User: What surface does this nanobody cover on its target, a DUF86 domain-containing protein from Eubacteriales?

Target: MPRIEDSERDINIISHILDYCRDIETTHAEFSRSKEKFFLTRTYQNAVGMCVLQIGELVKHLSPAFTKAHPSIDWRSAARARDIYAHHYGRMDFEIAWETATTVIDELTAFCEEYLS

Starting nanobody: QVKLEESGGGLVQAGGSLRLSCAASERIFSDSSVAWFRQAPGAEREFVAVILWNGGRTYYADSVKGRFTISRDNAKVTVYLQMNNLKREDTAVYFCAVNRRGNQSLGVKDMDYWGQGTQVTVSS

Folding the sequences together gives this model.
Amino acid sequence: MPRIEDSERDINIISHILDYCRDIETTHAEFSRSKEKFFLTRTYQNAVGMCVLQIGELVKHLSPAFTKAHPSIDWRSAARARDIYAHHYGRMDFEIAWETATTVIDELTAFCEEYLS
Amino acid sequence: QVKLEESGGGLVQAGGSLRLSCAASERIFSDSSVAWFRQAPGAEREFVAVILWNGGRTYYADSVKGRFTISRDNAKVTVYLQMNNLKREDTAVYFCAVNRRGNQSLGVKDMDYWGQGTQVTVSS
Repeated sequence: MPRIEDSERDINIISHILDYCRDIETTHAEFSRSKEKFFLTRTYQNAVGMCVLQIGELVKHLSPAFTKAHPSIDWRSAARARDIYAHHYGRMDFEIAWETATTVIDELTAFCEEYLS
Repeated sequence: QVKLEESGGGLVQAGGSLRLSCAASERIFSDSSVAWFRQAPGAEREFVAVILWNGGRTYYADSVKGRFTISRDNAKVTVYLQMNNLKREDTAVYFCAVNRRGNQSLGVKDMDYWGQGTQVTVSS
């Protein structure tokens, strides 16, 4: 549930973050949520990576008041998750990239869904 | 020209072991990801194992976890695949492959160099 002090801009940002999280879920479904396929398949990695980049950018625009009010998510780490995919292209740490694409995104999806419900 | 040469294949009884070797004509293994793939008759080439350029981390296909071990020697001139508890399903031509560009993925199309392959046949 949005809080009284949350701005309409922050609420809209969370909605767009959820859209990208759901795109990641759709991508996982196409590849059977397979860690092996993720490791081997450039198009799987690229589809997820695009969404993670957009999520990281959106998180950077959340107000400080919002991130302080919602400490269950590590917003600083979420904003930096893009570095796993963008900065280290070709030198990606596959274990960290998979953890981001699964565990981290699952937690963020659950937060966004609860928040917007 | 980088040349990769596999050896160590052969016929082995189920439950047995083999050790495959991959030698390169140049010293490329210390800063490259090196993988083994295999191809059974009538099948597509499939991933088996990789040793990564960064820190030597390894990753295995689910079908071989706990039975196969990939390693590099201290001189960084040979990569090995130790295959234990072999099964009929492991029968295939085994290929060594190298990715030097550090690509995000390590599928068949991402490999820069391939060996000629070595046959492994597991009898019941």

Expert: It covers two stretches of helix and loop, target K35 to Q45 and H87 to E95, mainly using its CDR2 and CDR3 loops. Numbering is sequential along each chain. All structures and binding effects here are predictions, with no binder made or tested. Each step is compared with the reference, the best design so far.

User: What does L106W do to the binder?

Expert: In CDR3, L106 lies against target F39 and F94, with a backbone hydrogen bond to F39. Predicted binding is weaker, so leucine stays. The variant has no reliable placement; the larger ring may fit poorly in these surroundings.

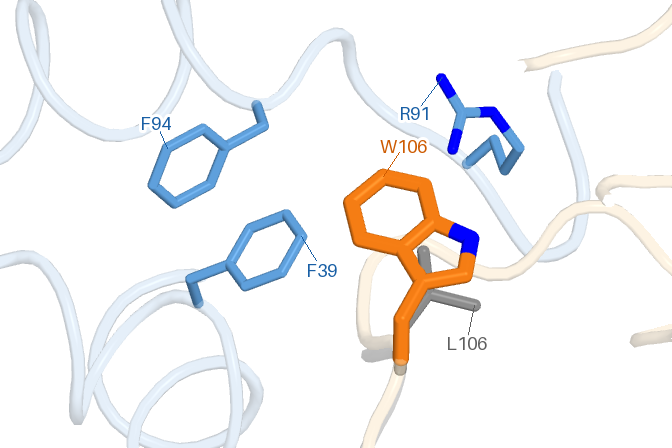
L106W beside target F39, R91 and F94, with the old side chain gray, the new one orange and target residues blue. Dashes in these pictures mark polar contacts in a single prediction; the discussion ignores those that don't recur across predictions.

User: And Y59F+N99Q+S105A?

Expert: Y59 in CDR2 touches target K35 and F39. In CDR3, N99 has no stable contact, while S105 touches target T41 and hydrogen-bonds with R42 and Q45. The calculation favors this set, which becomes the reference. F59 meets target E36 and F39, A105 meets L40, T41 and R42, and Q99 stays unengaged. Shedding two hydroxyls may suit this partly nonpolar patch, though no replacement is isolated.

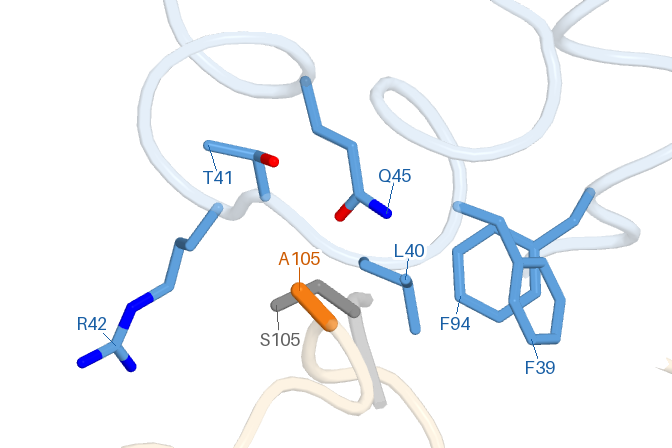
S105A near target L40, T41, R42 and Q45.

User: What about L52F?

Expert: L52, in CDR2, currently rests against target F39. Predicted binding is improved, and F52 is kept. It reaches target F94, which binder L106 also touches again. The larger aromatic side chain probably fills this hydrophobic space better.

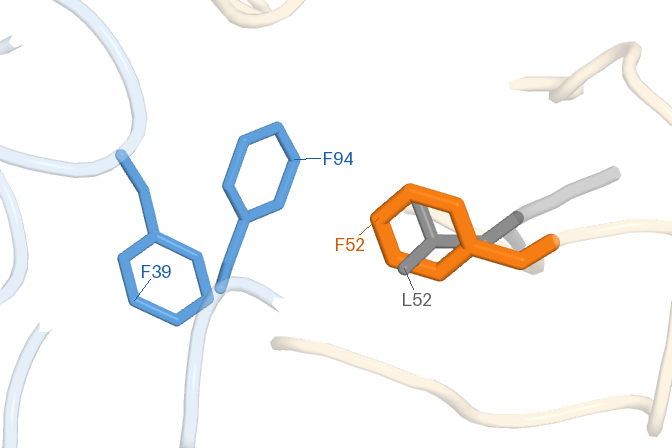
L52F with target F39 and F94.

User: How does F59V+G102H+N103D fare?

Expert: F59 contacts target E36 and F39. In CDR3, G102 grazes target G90 and R91, and N103 grazes R42 and G90. By the model, this variant is much less likely to bind, and it is dropped. Its position is uncertain, but losing the ring at 59 is one plausible cause.

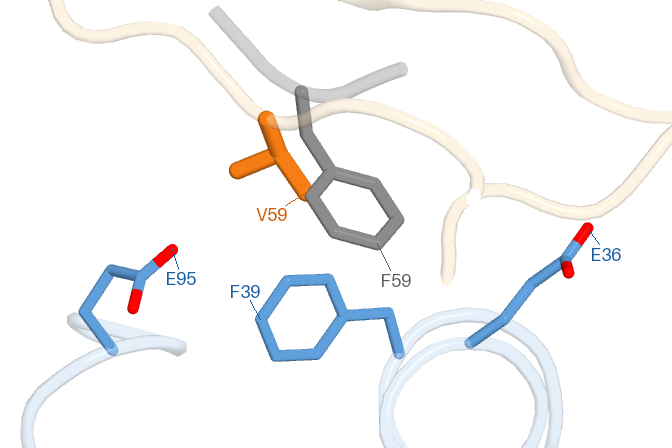
F59V with target E36, F39 and E95.

User: What happens with V108P+D110Y?

Expert: Both sit in CDR3, where V108 has no lasting target contact and D110 forms a salt bridge with target R42. Predicted binding is stronger, making this the reference. Y110 lies against R42, binder L106 gains packing with target F39, and P108 has no steady partner. An aromatic ring can pair well with arginine, and proline may stiffen the loop; either could contribute.

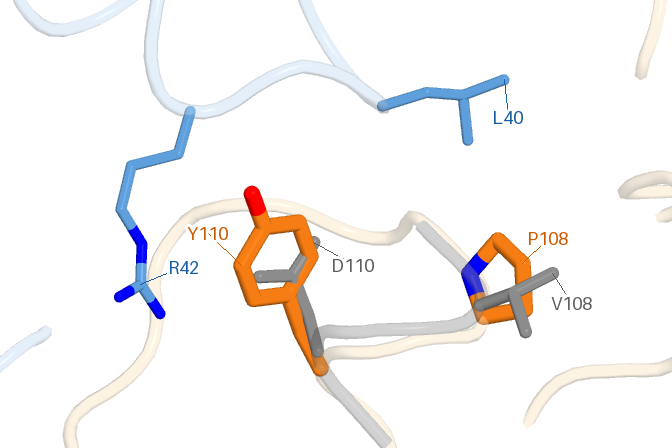
V108P+D110Y near target L40 and R42.

User: And F59S+G102A+Y110I?

Expert: F59 now covers target K35, E36 and F39, G102 shares a backbone hydrogen bond with target G90, and Y110 leans on R42. The calculation strongly disfavors the step, so the reference stands. No dependable complex emerges, perhaps because two contacting rings disappear together.

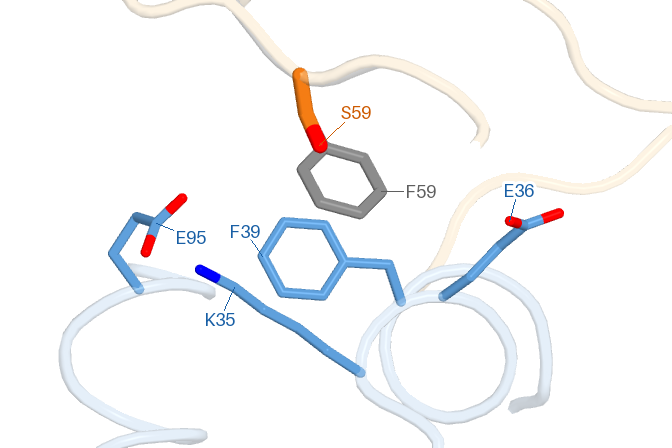
F59S laid onto the reference pose, near target K35, E36 and F39.

User: What does F59Y+R101I+L106I do?

Expert: F59 has those same partners, R101 in CDR3 brushes target Y89, and L106 touches F39 and F94. Predicted binding is greatly reduced, and nothing is kept. With no trustworthy pose, the restored hydroxyl, lost charge and altered branching all remain possible causes.

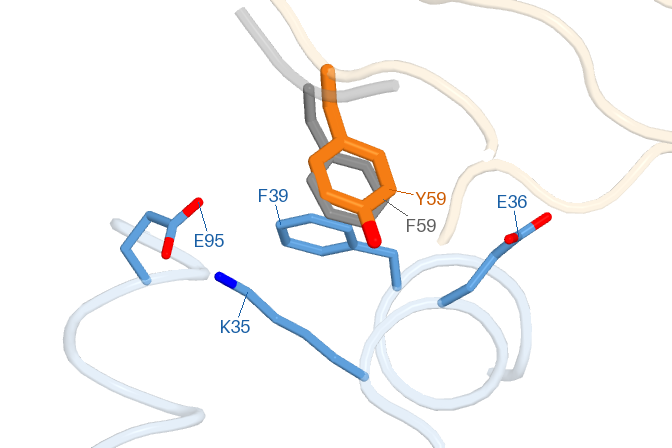
F59Y beside target K35, E36 and F39.

User: How about D31E+F52Q+R101K+G107T?

Expert: D31 in CDR1 has no regular partner. F52 touches target F94, R101 skims Y89, and G107 in CDR3 bonds backbone to backbone with target L40. The set is expected to hurt badly and is discarded. The binder cannot be placed reliably. Glutamine may give up hydrophobic contact, and threonine may crowd the closely paired backbones.

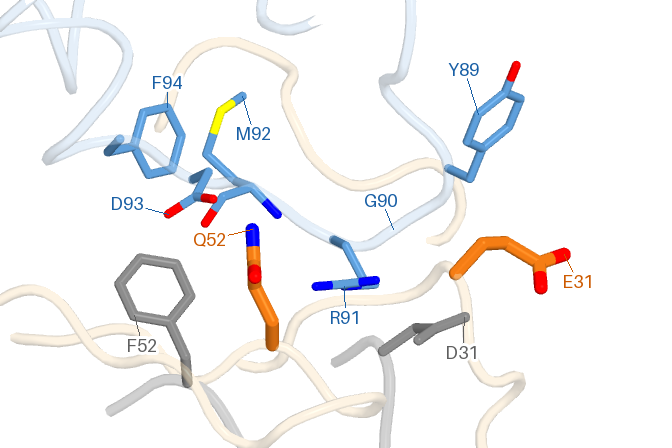
D31E+F52Q with the target stretch from Y89 to F94.

User: And F59P+L106F+Y110L?

Expert: F59 and L106 share target F39, among other neighbors, while Y110 meets R42. Predicted binding is far weaker, leaving the reference as it is. The pose is unresolved, though proline could distort the strand at 59 as well as remove its ring.

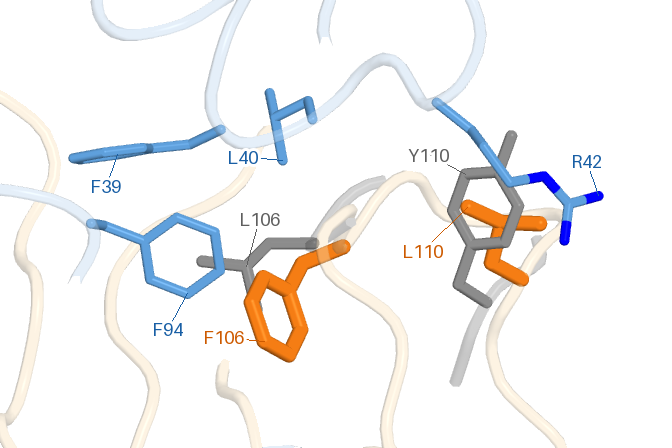
L106F+Y110L near target F39, L40, R42 and F94.

User: What comes of G102A+A105D+L106V+Y110D?

Expert: G102 and L106 bond to the backbones of target G90 and F39, respectively, and A105 and Y110 both touch R42. This combination is heavily disfavored by the calculation and set aside. No clear arrangement appears. Two acids near R42 might seem attractive, but partly burying a charge at 105 could be costly.

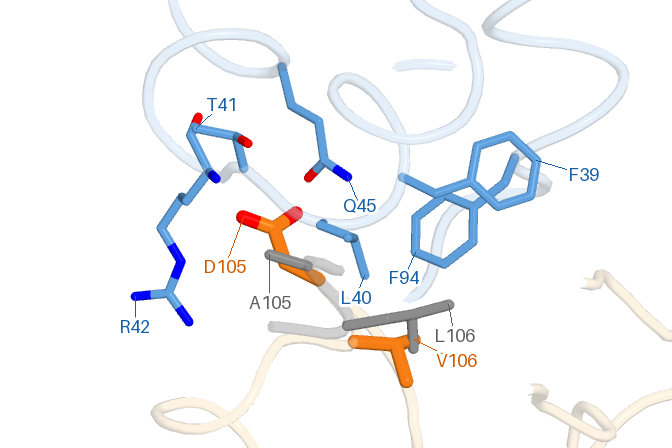
A105D+L106V laid onto the reference pose, near target F39, T41, R42 and F94.

User: What does L106W do in the present reference?

Expert: L106 still contacts target F39 and F94. The replacement is expected to hurt, so it is not adopted. W106 keeps the backbone bond and packing with F39, which binder F47 and V50 now also touch, but loses F94. That trade seems unfavorable in this background.

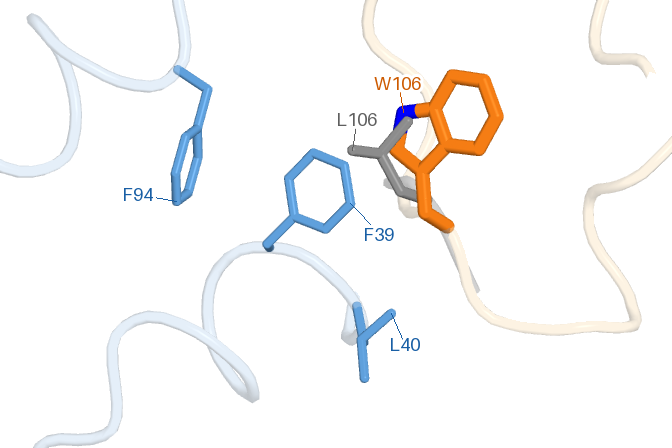
L106W with target F39, L40 and F94.

User: And R57F+L106I+G107N?

Expert: R57 in CDR2 only just reaches target D93, while L106 and G107 pair with the backbone of F39 and L40. Predicted binding drops sharply, and the reference holds. The binder shifts: F57 meets target F39 and binder N103 bonds to R42, but I106 and N107 merely graze L40. Losing both backbone bonds probably outweighs the gains.

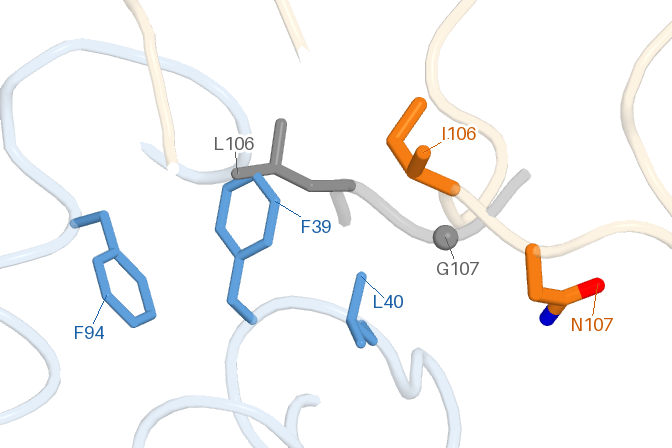
L106I+G107N beside target F39, L40 and F94.

User: How does F52Y+A105L+L106M compare?

Expert: F52 touches target F94, A105 touches R42, and L106 contacts F39 and F94. The model rates this variant far less likely to bind, so it goes no further. Its contacts cannot be read with confidence; leucine may be too bulky at 105.

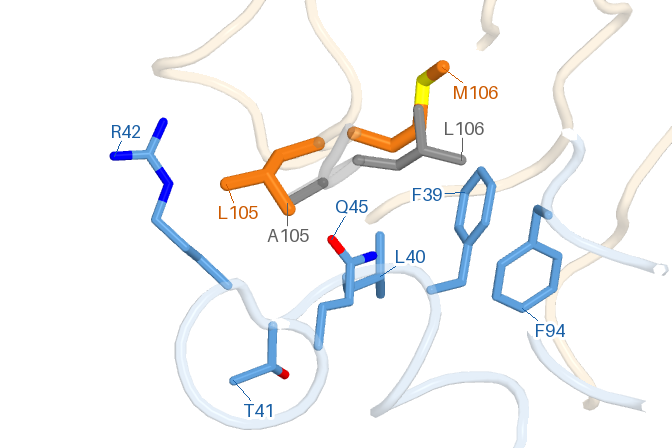
A105L+L106M near target F39, T41, R42 and F94.

User: What about G102Q+Q104V+L106V?

Expert: G102 bonds to target G90, its CDR3 neighbor Q104 touches H87 and F94, and L106 meets F39 and F94. Predicted binding is much weaker, and the set is dropped. Q102 loses the G90 bond and just brushes target R91. V104 contacts target Q45, Y89 and F94, while V106 holds F39 but misses F94. Shorter side chains and the loss of a flexible glycine may spoil the loop's fit.

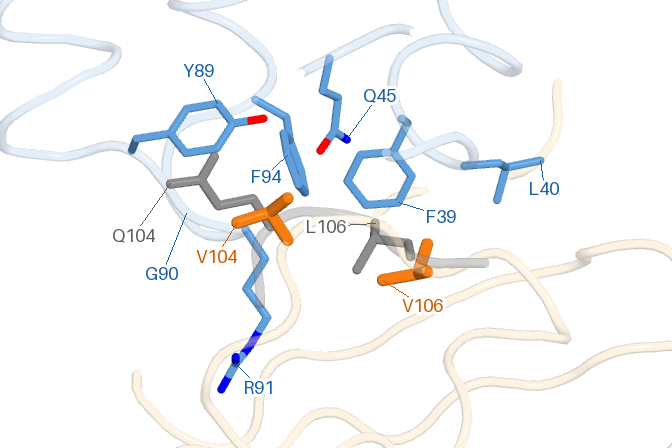
Q104V+L106V with target F39, Q45, Y89 and F94.

User: And D31E+F59S?

Expert: D31 lacks a steady contact, whereas F59 spans target K35, E36 and F39. The calculation disfavors the pair by a wide margin, so neither is kept. S59 retains only F39, and binder D62 loses a hydrogen bond to target E36, although binder F47 and R57 gain contacts with E36 and E95. Since E31 remains unengaged, the missing ring is the likelier cause.

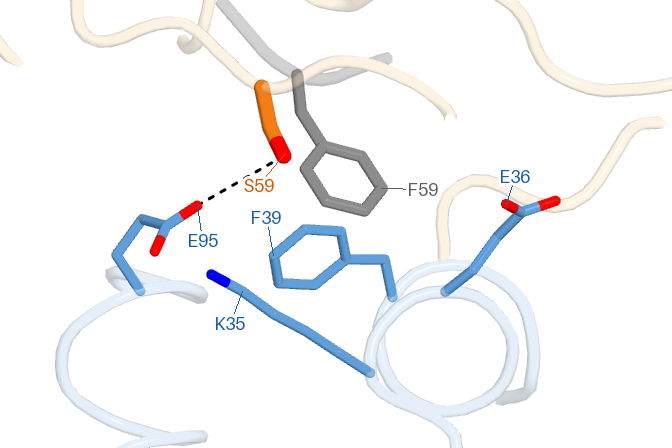
F59S beside target K35, E36, F39 and E95.

User: What does S32T+S33G+L106W+K109E do?

Expert: S32 and S33 in CDR1 and K109 in CDR3 have no persistent target partners; L106 touches F39 and F94. Predicted binding is improved, and all four enter the reference. T32 grazes target R91, while G33 and E109 make no stable contact. W106 holds target F39, joined by binder F47 and V50, and contact with target F94 passes from binder F52 to F59. Tryptophan alone is disfavored, so its companions may help accommodate it or contribute separately. The contacts do not settle which.

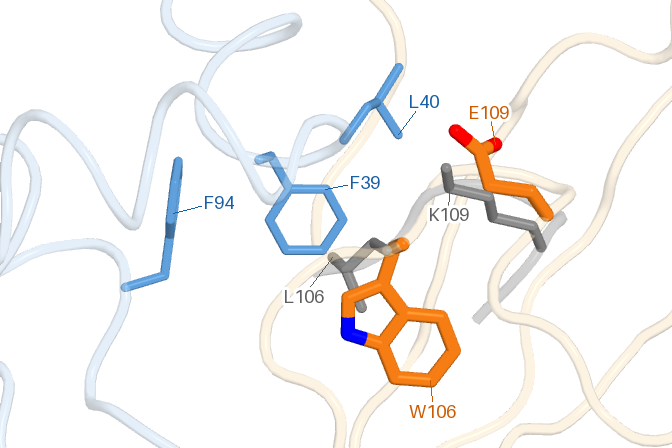
L106W+K109E near target F39, L40 and F94.

User: And F52T+G107D+Y110G?

Expert: F52 now touches target F39 and R91, G107 bonds to L40, and Y110 lies against R42 and bonds to its backbone. The step is expected to hurt severely and is not retained. No credible pose results, plausibly because two rings are lost and a charged side chain crowds the backbone pairing.

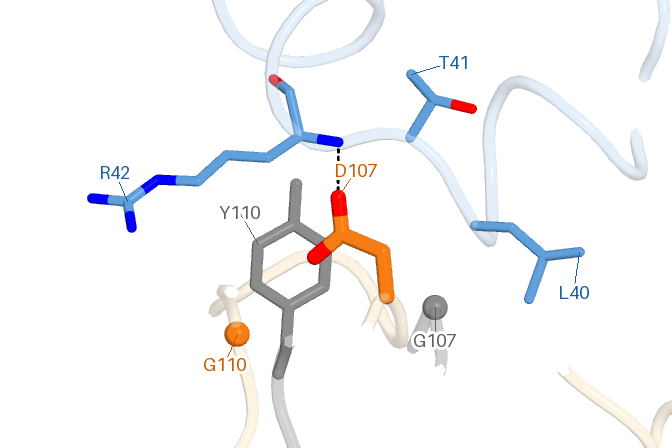
G107D+Y110G with target L40, T41 and R42.

User: Which design comes out best overall?

Expert: The one carrying S32T+S33G+L52F+Y59F+N99Q+S105A+L106W+V108P+K109E+D110Y. Its predicted binding is far stronger than the starting nanobody's, with moderate confidence in the modelled interface.

Its sequence: QVKLEESGGGLVQAGGSLRLSCAASERIFSDTGVAWFRQAPGAEREFVAVIFWNGGRTFYADSVKGRFTISRDNAKVTVYLQMNNLKREDTAVYFCAVQRRGNQAWGPEYMDYWGQGTQVTVSS

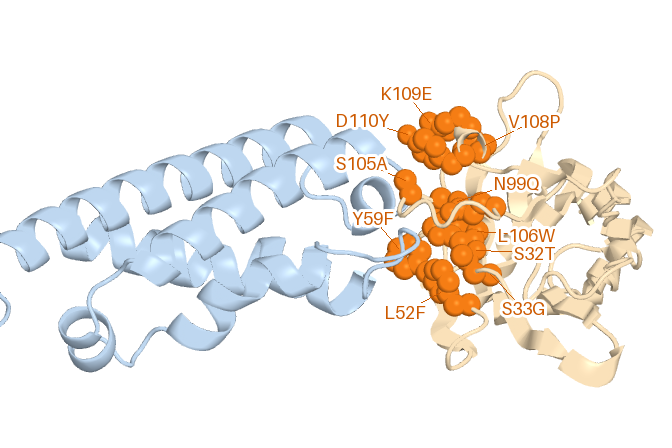
The whole final complex, with the target pale blue, the binder pale orange and side chains that differ from the start as orange spheres.

User: So what does this target want from a binder?

Expert: The predictions favor a hydrophobic cluster around target F39, supplied by binder F47, V50, F52, F59 and W106. Phenylalanine at 52 is the only gain shown by a single replacement, and an aromatic ring at 59 also appears important. Position 106 suits leucine, with tryptophan favored only alongside S32T+S33G+K109E.

They also favor CDR3 lying close to the target, with binder 106 and 107 hydrogen-bonded to the backbone of F39 and L40. Around that pairing, the best design has glycine at 107, a small alanine at 105, tyrosine at 110 against target R42, and glutamine at 104 bonding to Q45 and M92.

The calculations argue against removing the rings at 52 and 59, putting bulk or charge at 105, using isoleucine or valine at 106, and replacing the glycines at 102 and 107. Those warnings come from combined replacements, so each position's share remains an inference.